Client: The target is a phosphocholine cytidylyltransferase family protein: MKAILMAAGVGSRISRSVNKPKSTLEVDGVPLITRTIDMLISKGIEVAVVIGFEGGEVRKALKGRDVRFYENPFFRVTNSMASLWFAREFLGEDDLILANADVFWGEGIYDSLLADDNDVVMLADMSRASVGDYFFKVNDGLLVSYGKDLPIEDRDTEYVGIARLKRNVIPSFRKNLEELVEQERYDLWWENALYEYITEVPVHVKDVSDFFWAEIDYIDDYKRILEYIRTGNLSVKVKTEEI

The starting binder is a nanobody: QVQLQESGGGLVQAGGSLRLSCAASGRTFRRYVMGWYRQAPGKEREFVATIINPLNTEYADSVKGRFTISRDNAKNTVYLQMNSLKPEDTAVYYCAATEVGESFYVLERVSDVDYWGQGTQVTVSS

Predicted structure:
Amino acid sequence: MKAILMAAGVGSRISRSVNKPKSTLEVDGVPLITRTIDMLISKGIEVAVVIGFEGGEVRKALKGRDVRFYENPFFRVTNSMASLWFAREFLGEDDLILANADVFWGEGIYDSLLADDNDVVMLADMSRASVGDYFFKVNDGLLVSYGKDLPIEDRDTEYVGIARLKRNVIPSFRKNLEELVEQERYDLWWENALYEYITEVPVHVKDVSDFFWAEIDYIDDYKRILEYIRTGNLSVKVKTEEI
Amino acid sequence: QVQLQESGGGLVQAGGSLRLSCAASGRTFRRYVMGWYRQAPGKEREFVATIINPLNTEYADSVKGRFTISRDNAKNTVYLQMNSLKPEDTAVYYCAATEVGESFYVLERVSDVDYWGQGTQVTVSS
């Protein structure tokens, strides 16, 4: 099994205020990306990381780890689909985890991702449908529609930023990724290589509402992660300051 | 953009079957969610069925178990197999499409449809 973490973006307000990639912010004394990478390596997963904004800080946080780095030198004018394209040789012929590097994986997230037997799974949290940032509409566990601006009645769940592809999907996924780049659609996320092709490749959505996760976009997200680590309390999942 | 052309309508007795086809022209057919709507005389256009992929279909309650939607991306065609037809199924049937993207699309609401076909008449006699 392989994993690619996207860590090239300039990021949110918190990243700019500290002039560091969000993924390098320390959570309980350990950089977020280091925690994720050490967990994946402990599972025997071959890991690549795509860097760009302050890539030296990401390299520093991962010093001594057996990881492959890919660089997106155009990180200021492209998005994560372009970042993944720079790592396309790493896709290989194995089952693949794709994740945003700014997501904290609570206990049970990894096991939930691997327990699903479908060809393509994306993780989402139905407990956050009213308070999240990026939403899915789902029909019998299958992705129907997606976006930040979905009508409230269509917001079934919030996307986590984590996917797993089985090896048999990798050839079509590579073709689809290359097609988007050939169309010069550099503003897209890596998820668009799944989203925009759901008429050919079904996307299953796995609910992880029983487990903690968080994306670091604002300082309050960081506070929620620290409270979870300290207490193990899942009640912090529904709290948000941006709504 | 896509252009849609329906075929396969006609007159059938109650309990009979028809298969509607909708040929799409355009380079990006696979990027469209496809569906069928119908409009009976004096009524508003109503949702019948939608398909994203073979695993992801939705039907109006009035047609569940009798109608089957399918698509062939290689032929740029969507189909509606209508079995056990009833007089109340009499309507003009419209092929519908909306583009997959980061816009709002559910294709179960008239307002979600980006492109319509010209329609084909289905008449079910009692």

Consultant: Every structure and binding effect discussed here is computed, not measured.

Client: Numbering each chain sequentially, with no antibody scheme, what does p.Asn53Phe in the binder's CDR2 do?

Consultant: It gives a poorer predicted binder. Asn53 hydrogen-bonds to the backbone of target Ile198 and rests against Thr199 and Pro202. Phenylalanine lies against target Glu200 and Pro202, but its ring cannot make that bond, which may explain the setback. Binder Leu55, Asn56 and Arg71 also lose contacts. The starting design remains the template, the sequence on which the next variant is built.

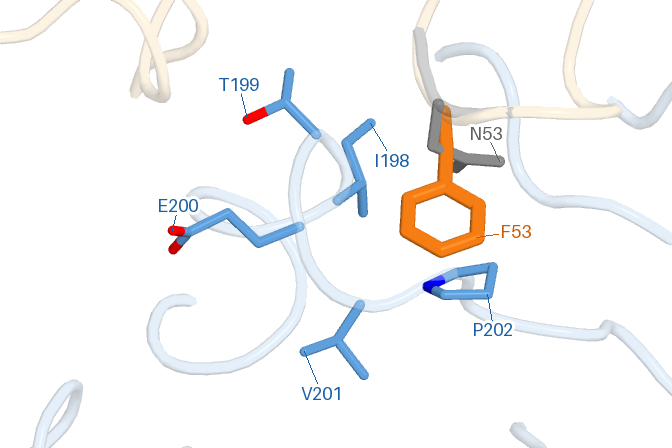
The p.Asn53Phe site beside target Ile198 to Pro202, with the old side chain gray, the new one orange and target residues blue. Dashes in these pictures mark polar contacts in a single prediction; a bond that most other predictions lack is treated as absent in the text.

Client: What about p.Ser103Asn/p.Tyr105Trp in CDR3?

Consultant: This variant is a better predicted binder and becomes the template. Ser103 only grazes target Tyr146, whereas Asn103 pairs with it backbone to backbone and hydrogen-bonds to the backbone of the Lys148 to Leu150 loop. Position 105 trades faint contact with target Val144 and Ser145 for packing against Pro151. The new hydrogen bonds look useful, but neither mutation can be credited separately.

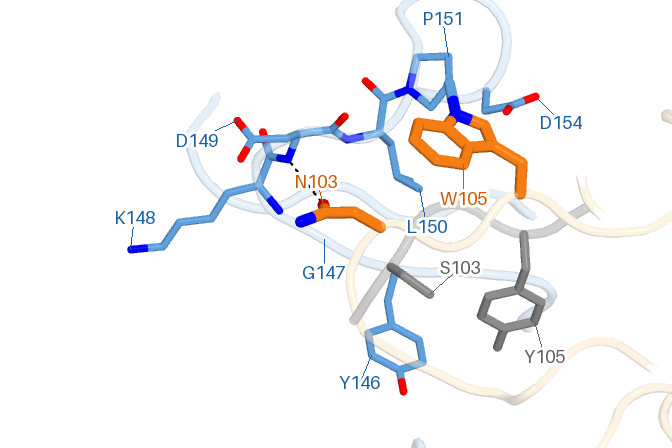
The p.Ser103Asn/p.Tyr105Trp sites with target Tyr146 to Pro151 and Asp154.

Client: How does p.Arg30Gln/p.Ile52Gln, spanning CDR1 and CDR2, fare?

Consultant: It is a far poorer predicted binder, and it cannot be placed reliably on the target. In the template, Arg30 forms salt bridges with target Glu179 and Glu200, while Ile52 nestles against Val144, Ile198 and Thr199. The glutamines remove both a positive charge and a hydrophobic side chain, and either loss could matter.

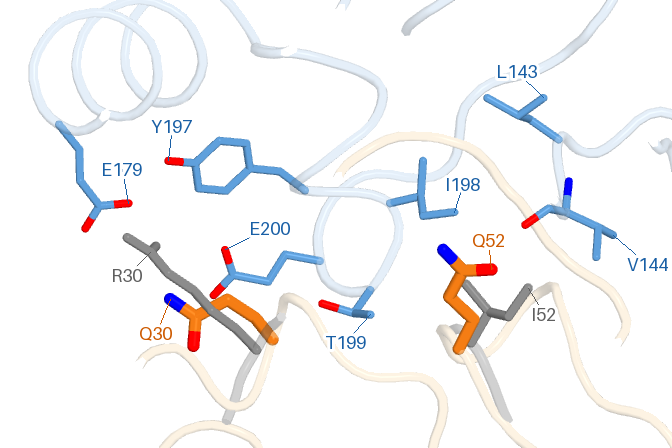
The p.Arg30Gln/p.Ile52Gln variant overlaid on the template's pose, near target Val144, Glu179, Ile198 and Glu200.

Client: And p.Leu55Arg in CDR2?

Consultant: The result is a much poorer predicted binder. Leu55 sits against target Pro202, while arginine merely brushes Asn118, Leu142 and Pro202. A long, charged side chain with no salt bridge is probably a bad exchange for nonpolar contact with the proline ring.

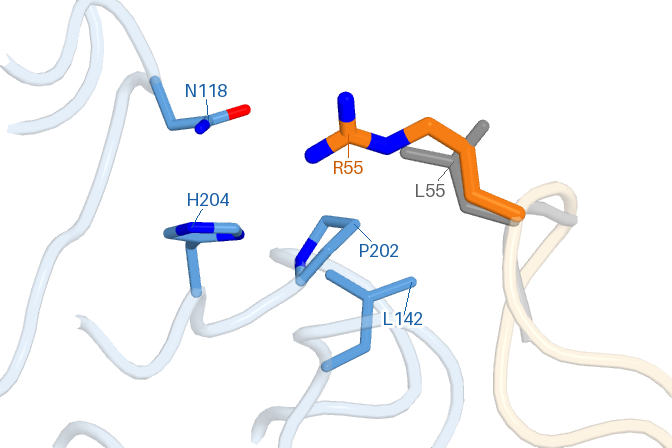
The p.Leu55Arg site with target Asn118, Leu142, Pro202 and His204.

Client: What happens with p.Ile52Leu?

Consultant: That makes a far poorer predicted binder. Leucine still meets target Val144 and Ile198 but loses Thr199, and the nanobody shifts. Binder Arg30 loses its salt bridge to target Glu200, and binder Asn56 its bond to the Leu143 backbone, although some new contacts form. Leucine is the same size as isoleucine but branches farther out, so shape seems to matter here.

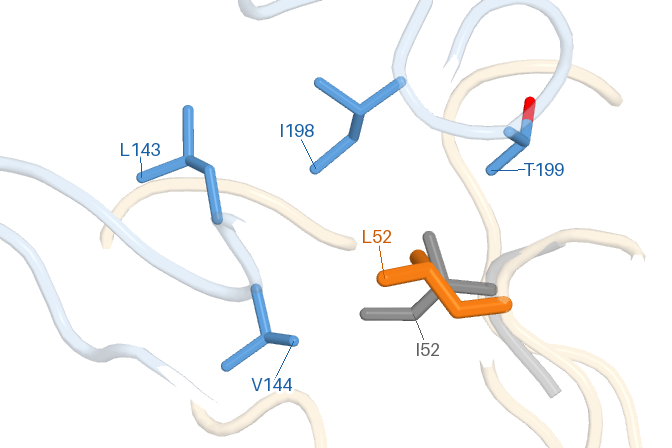
The p.Ile52Leu site with target Leu143, Val144, Ile198 and Thr199.

Client: And p.Ile52Thr?

Consultant: It is a much poorer predicted binder, with no dependable binding arrangement. Threonine branches where isoleucine does, but is smaller and polar. The target patch of Val144, Ile198 and Thr199 apparently needs isoleucine's hydrophobic bulk as well as its shape.

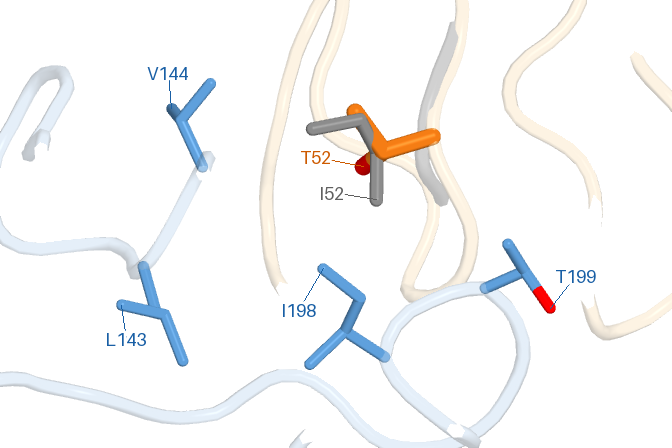
The p.Ile52Thr variant overlaid on the template's pose, beside target Val144, Ile198 and Thr199.

Client: What does p.Tyr32Lys in CDR1 do?

Consultant: It yields a far poorer predicted binder. Both residues only skim target Thr199, so the contacts do not explain this. The tyrosine might support the binder's own loop.

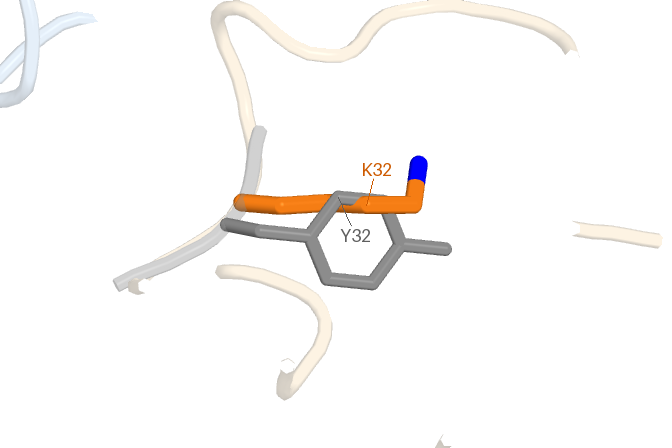
The p.Tyr32Lys site, with no target residue near enough to draw.

Client: How about p.Gly101Arg in CDR3?

Consultant: This one is a better predicted binder and is the new template. Glycine's backbone hydrogen bond to target Tyr146 disappears, and arginine hardly reaches that residue. Neighboring binder Val100 gains contact with target Ile198, so the benefit may come indirectly, from how the loop settles.

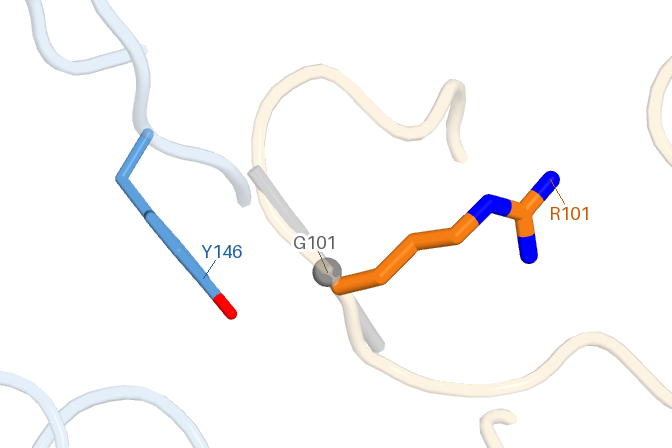
The p.Gly101Arg site beside target Tyr146.

Client: What of its neighbor, with p.Val100Trp?

Consultant: It is a comparable predicted binder, so valine stays. Tryptophan keeps valine's contacts with target Tyr146 and Ile198, reaches Val144 and hydrogen-bonds to the Tyr195 backbone. Other contacts come and go, and losses such as binder Arg30's salt bridge to target Glu200 may cancel the gains.

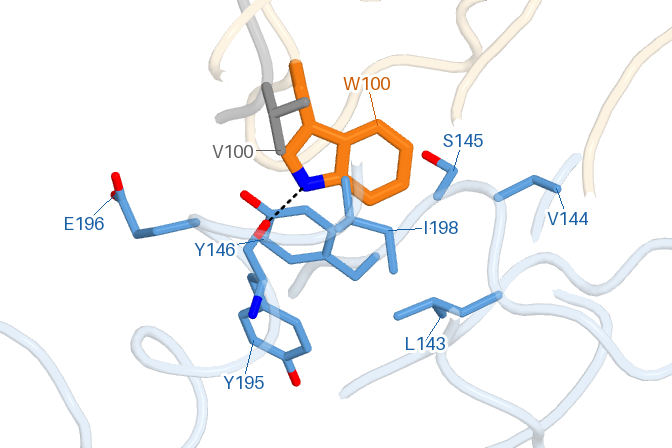
The p.Val100Trp site with target Val144, Tyr146, Tyr195 and Ile198.

Client: And p.Trp105Arg?

Consultant: A better predicted binder results, and Arg105 joins the template. Like tryptophan, arginine lies against target Pro151, but it also forms salt bridges with Glu153 and Asp154. It probably suits this spot because its long stem covers the proline while its positive tip reaches the acidic helix.

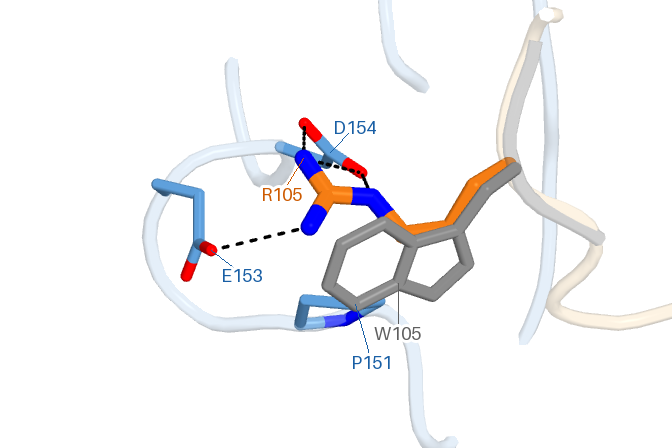
The p.Trp105Arg site with target Pro151, Glu153 and Asp154.

Client: Back in CDR2, what does p.Asn53Tyr/p.Leu55Tyr give?

Consultant: It gives a poorer predicted binder. Tyr53 contacts target Thr199, Glu200 and Pro202 but, like phenylalanine earlier, lacks asparagine's bond to the Ile198 backbone. Tyr55 gives up leucine's contact with target Pro202 and only grazes Leu142. Either mutation could be responsible.

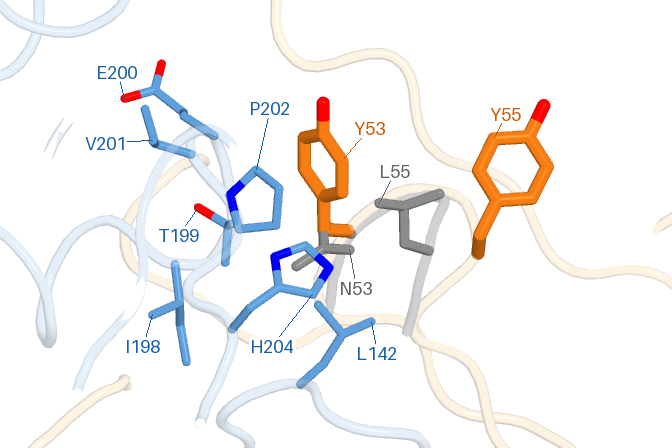
The p.Asn53Tyr/p.Leu55Tyr sites with target Leu142 and Ile198 to Pro202.

Client: What about p.Val33Tyr in CDR1?

Consultant: The variant is a poorer predicted binder. Val33 has no lasting target contact, and tyrosine adds a hydrogen bond to the backbone of target Val144. However, binder Val100 loses target Ile198, and binder Phe104 loses Val144 and Ser145. The larger ring may crowd CDR3 out of place.

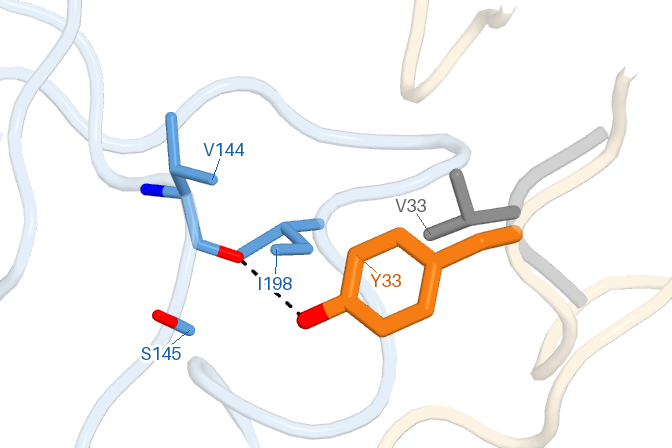
The p.Val33Tyr site with target Val144, Ser145 and Ile198.

Client: And p.Arg31Ile, in the same loop?

Consultant: It is neither a better nor a poorer predicted binder, and the template keeps arginine. Arg31 hydrogen-bonds to target Gln183 but sits near the similarly charged Arg185, while isoleucine makes no consistent contact. Losing an attraction and a repulsion together may even out.

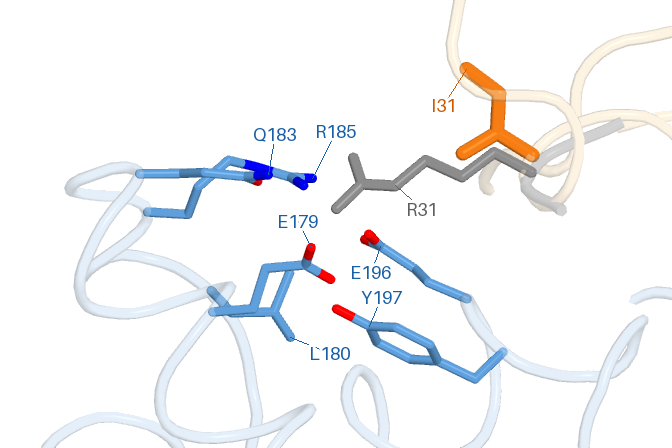
The p.Arg31Ile site with target Glu179, Gln183, Arg185 and Glu196.

Client: How does p.Val100Asn compare?

Consultant: As a predicted binder it is about level with the template, which stays unchanged. Asparagine retains contact with target Tyr146 and Ile198 and adds hydrogen bonds to Tyr146 and the Tyr195 backbone, while binder Phe104 loses its contact with Tyr146. That loss, or the cost of taking an amide out of water, may offset the new bonds.

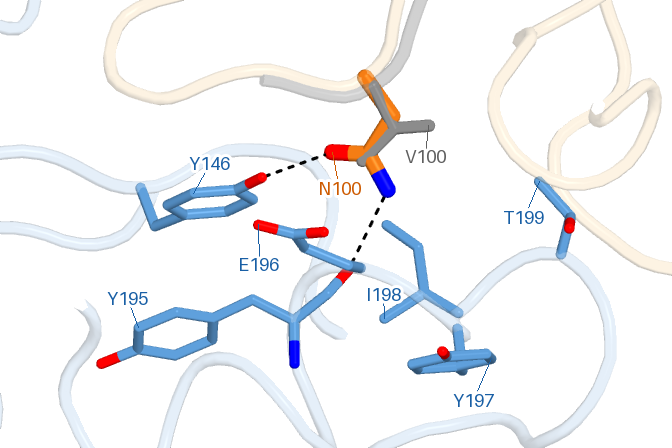
The p.Val100Asn site with target Tyr146 and Tyr195 to Thr199.

Client: What does p.Asn103Asp change?

Consultant: It makes a similar predicted binder, so Asn103 is kept. Aspartate preserves the backbone pairing with target Tyr146 and the bonds to the Lys148 to Leu150 backbone, and adds contact with Gly147. Its negative charge lies near target Asp149 without an evident net penalty, suggesting that the hydrogen-bond pattern matters more than charge.

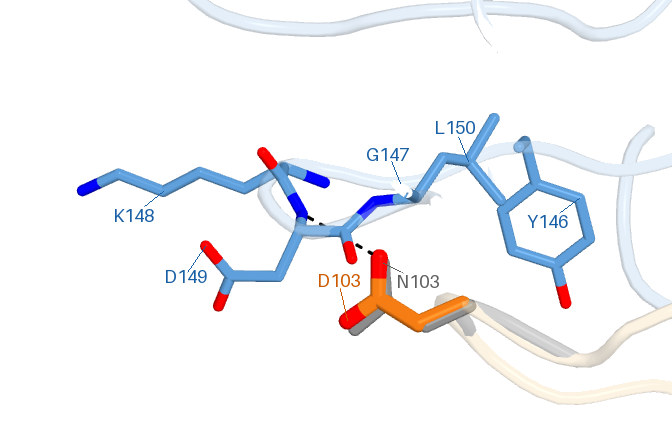
The p.Asn103Asp site along target Tyr146 to Leu150.

Client: And p.Arg30Asn/p.Asn103Phe?

Consultant: That is a far poorer predicted binder. Asn30 keeps the backbone bond to target Thr199 and hydrogen-bonds to Glu200, but loses arginine's salt bridge with Glu179 and its contact with Tyr197. Phe103 still pairs with the backbone of target Tyr146 and leans on Asp149 and Leu150, but the hydrogen bonds into that loop vanish. Both losses are plausible causes, and they cannot be separated.

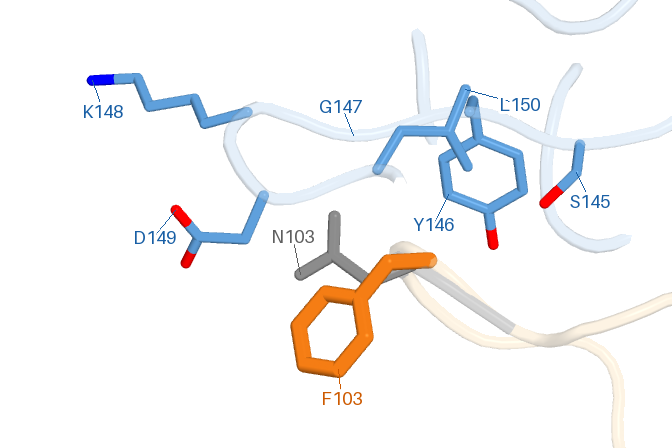
The p.Asn103Phe site along target Ser145 to Leu150.

Client: Which design comes out best overall?

Consultant: The one carrying p.Gly101Arg/p.Ser103Asn/p.Tyr105Arg, a far better predicted binder than the starting nanobody, with a confidently modelled interface: QVQLQESGGGLVQAGGSLRLSCAASGRTFRRYVMGWYRQAPGKEREFVATIINPLNTEYADSVKGRFTISRDNAKNTVYLQMNSLKPEDTAVYYCAATEVRENFRVLERVSDVDYWGQGTQVTVSS

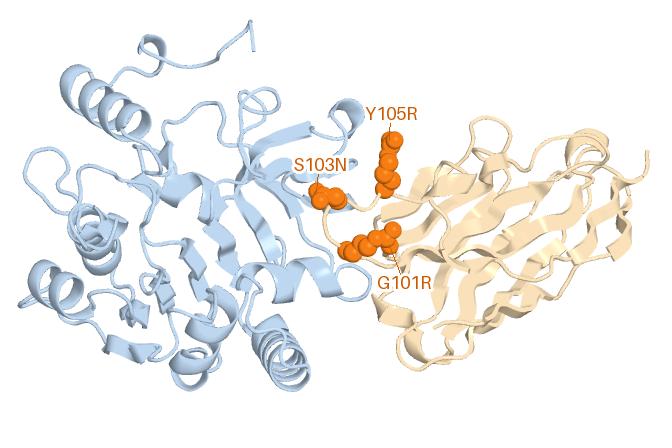
The whole final complex, with the target pale blue, the binder pale orange and side chains that differ from the start as orange spheres.

Client: So what does this target want from a binder?

Consultant: The predictions favor keeping CDR2 as it is: Ile52 fitted against target Val144, Ile198 and Thr199, a small polar Asn53 bonded to the Ile198 backbone, and a nonpolar Leu55 on Pro202. Binder Arg30, opposite target Glu179, also looks worth keeping, although it is never changed alone.

In CDR3, where the gains arise, they favor asparagine or aspartate at 103 to bond with the backbone of target Lys148 to Leu150, and arginine at 105 facing Glu153 and Asp154. Binder Arg101 helps for less obvious reasons, while positions 31 and 100 tolerate the replacements tried.

They disfavor replacing binder Ile52, even with leucine, and introducing an aromatic ring at 53, arginine at 55, lysine at 32 or tyrosine at 33. An added contact seems to offer little when it displaces ones already in place.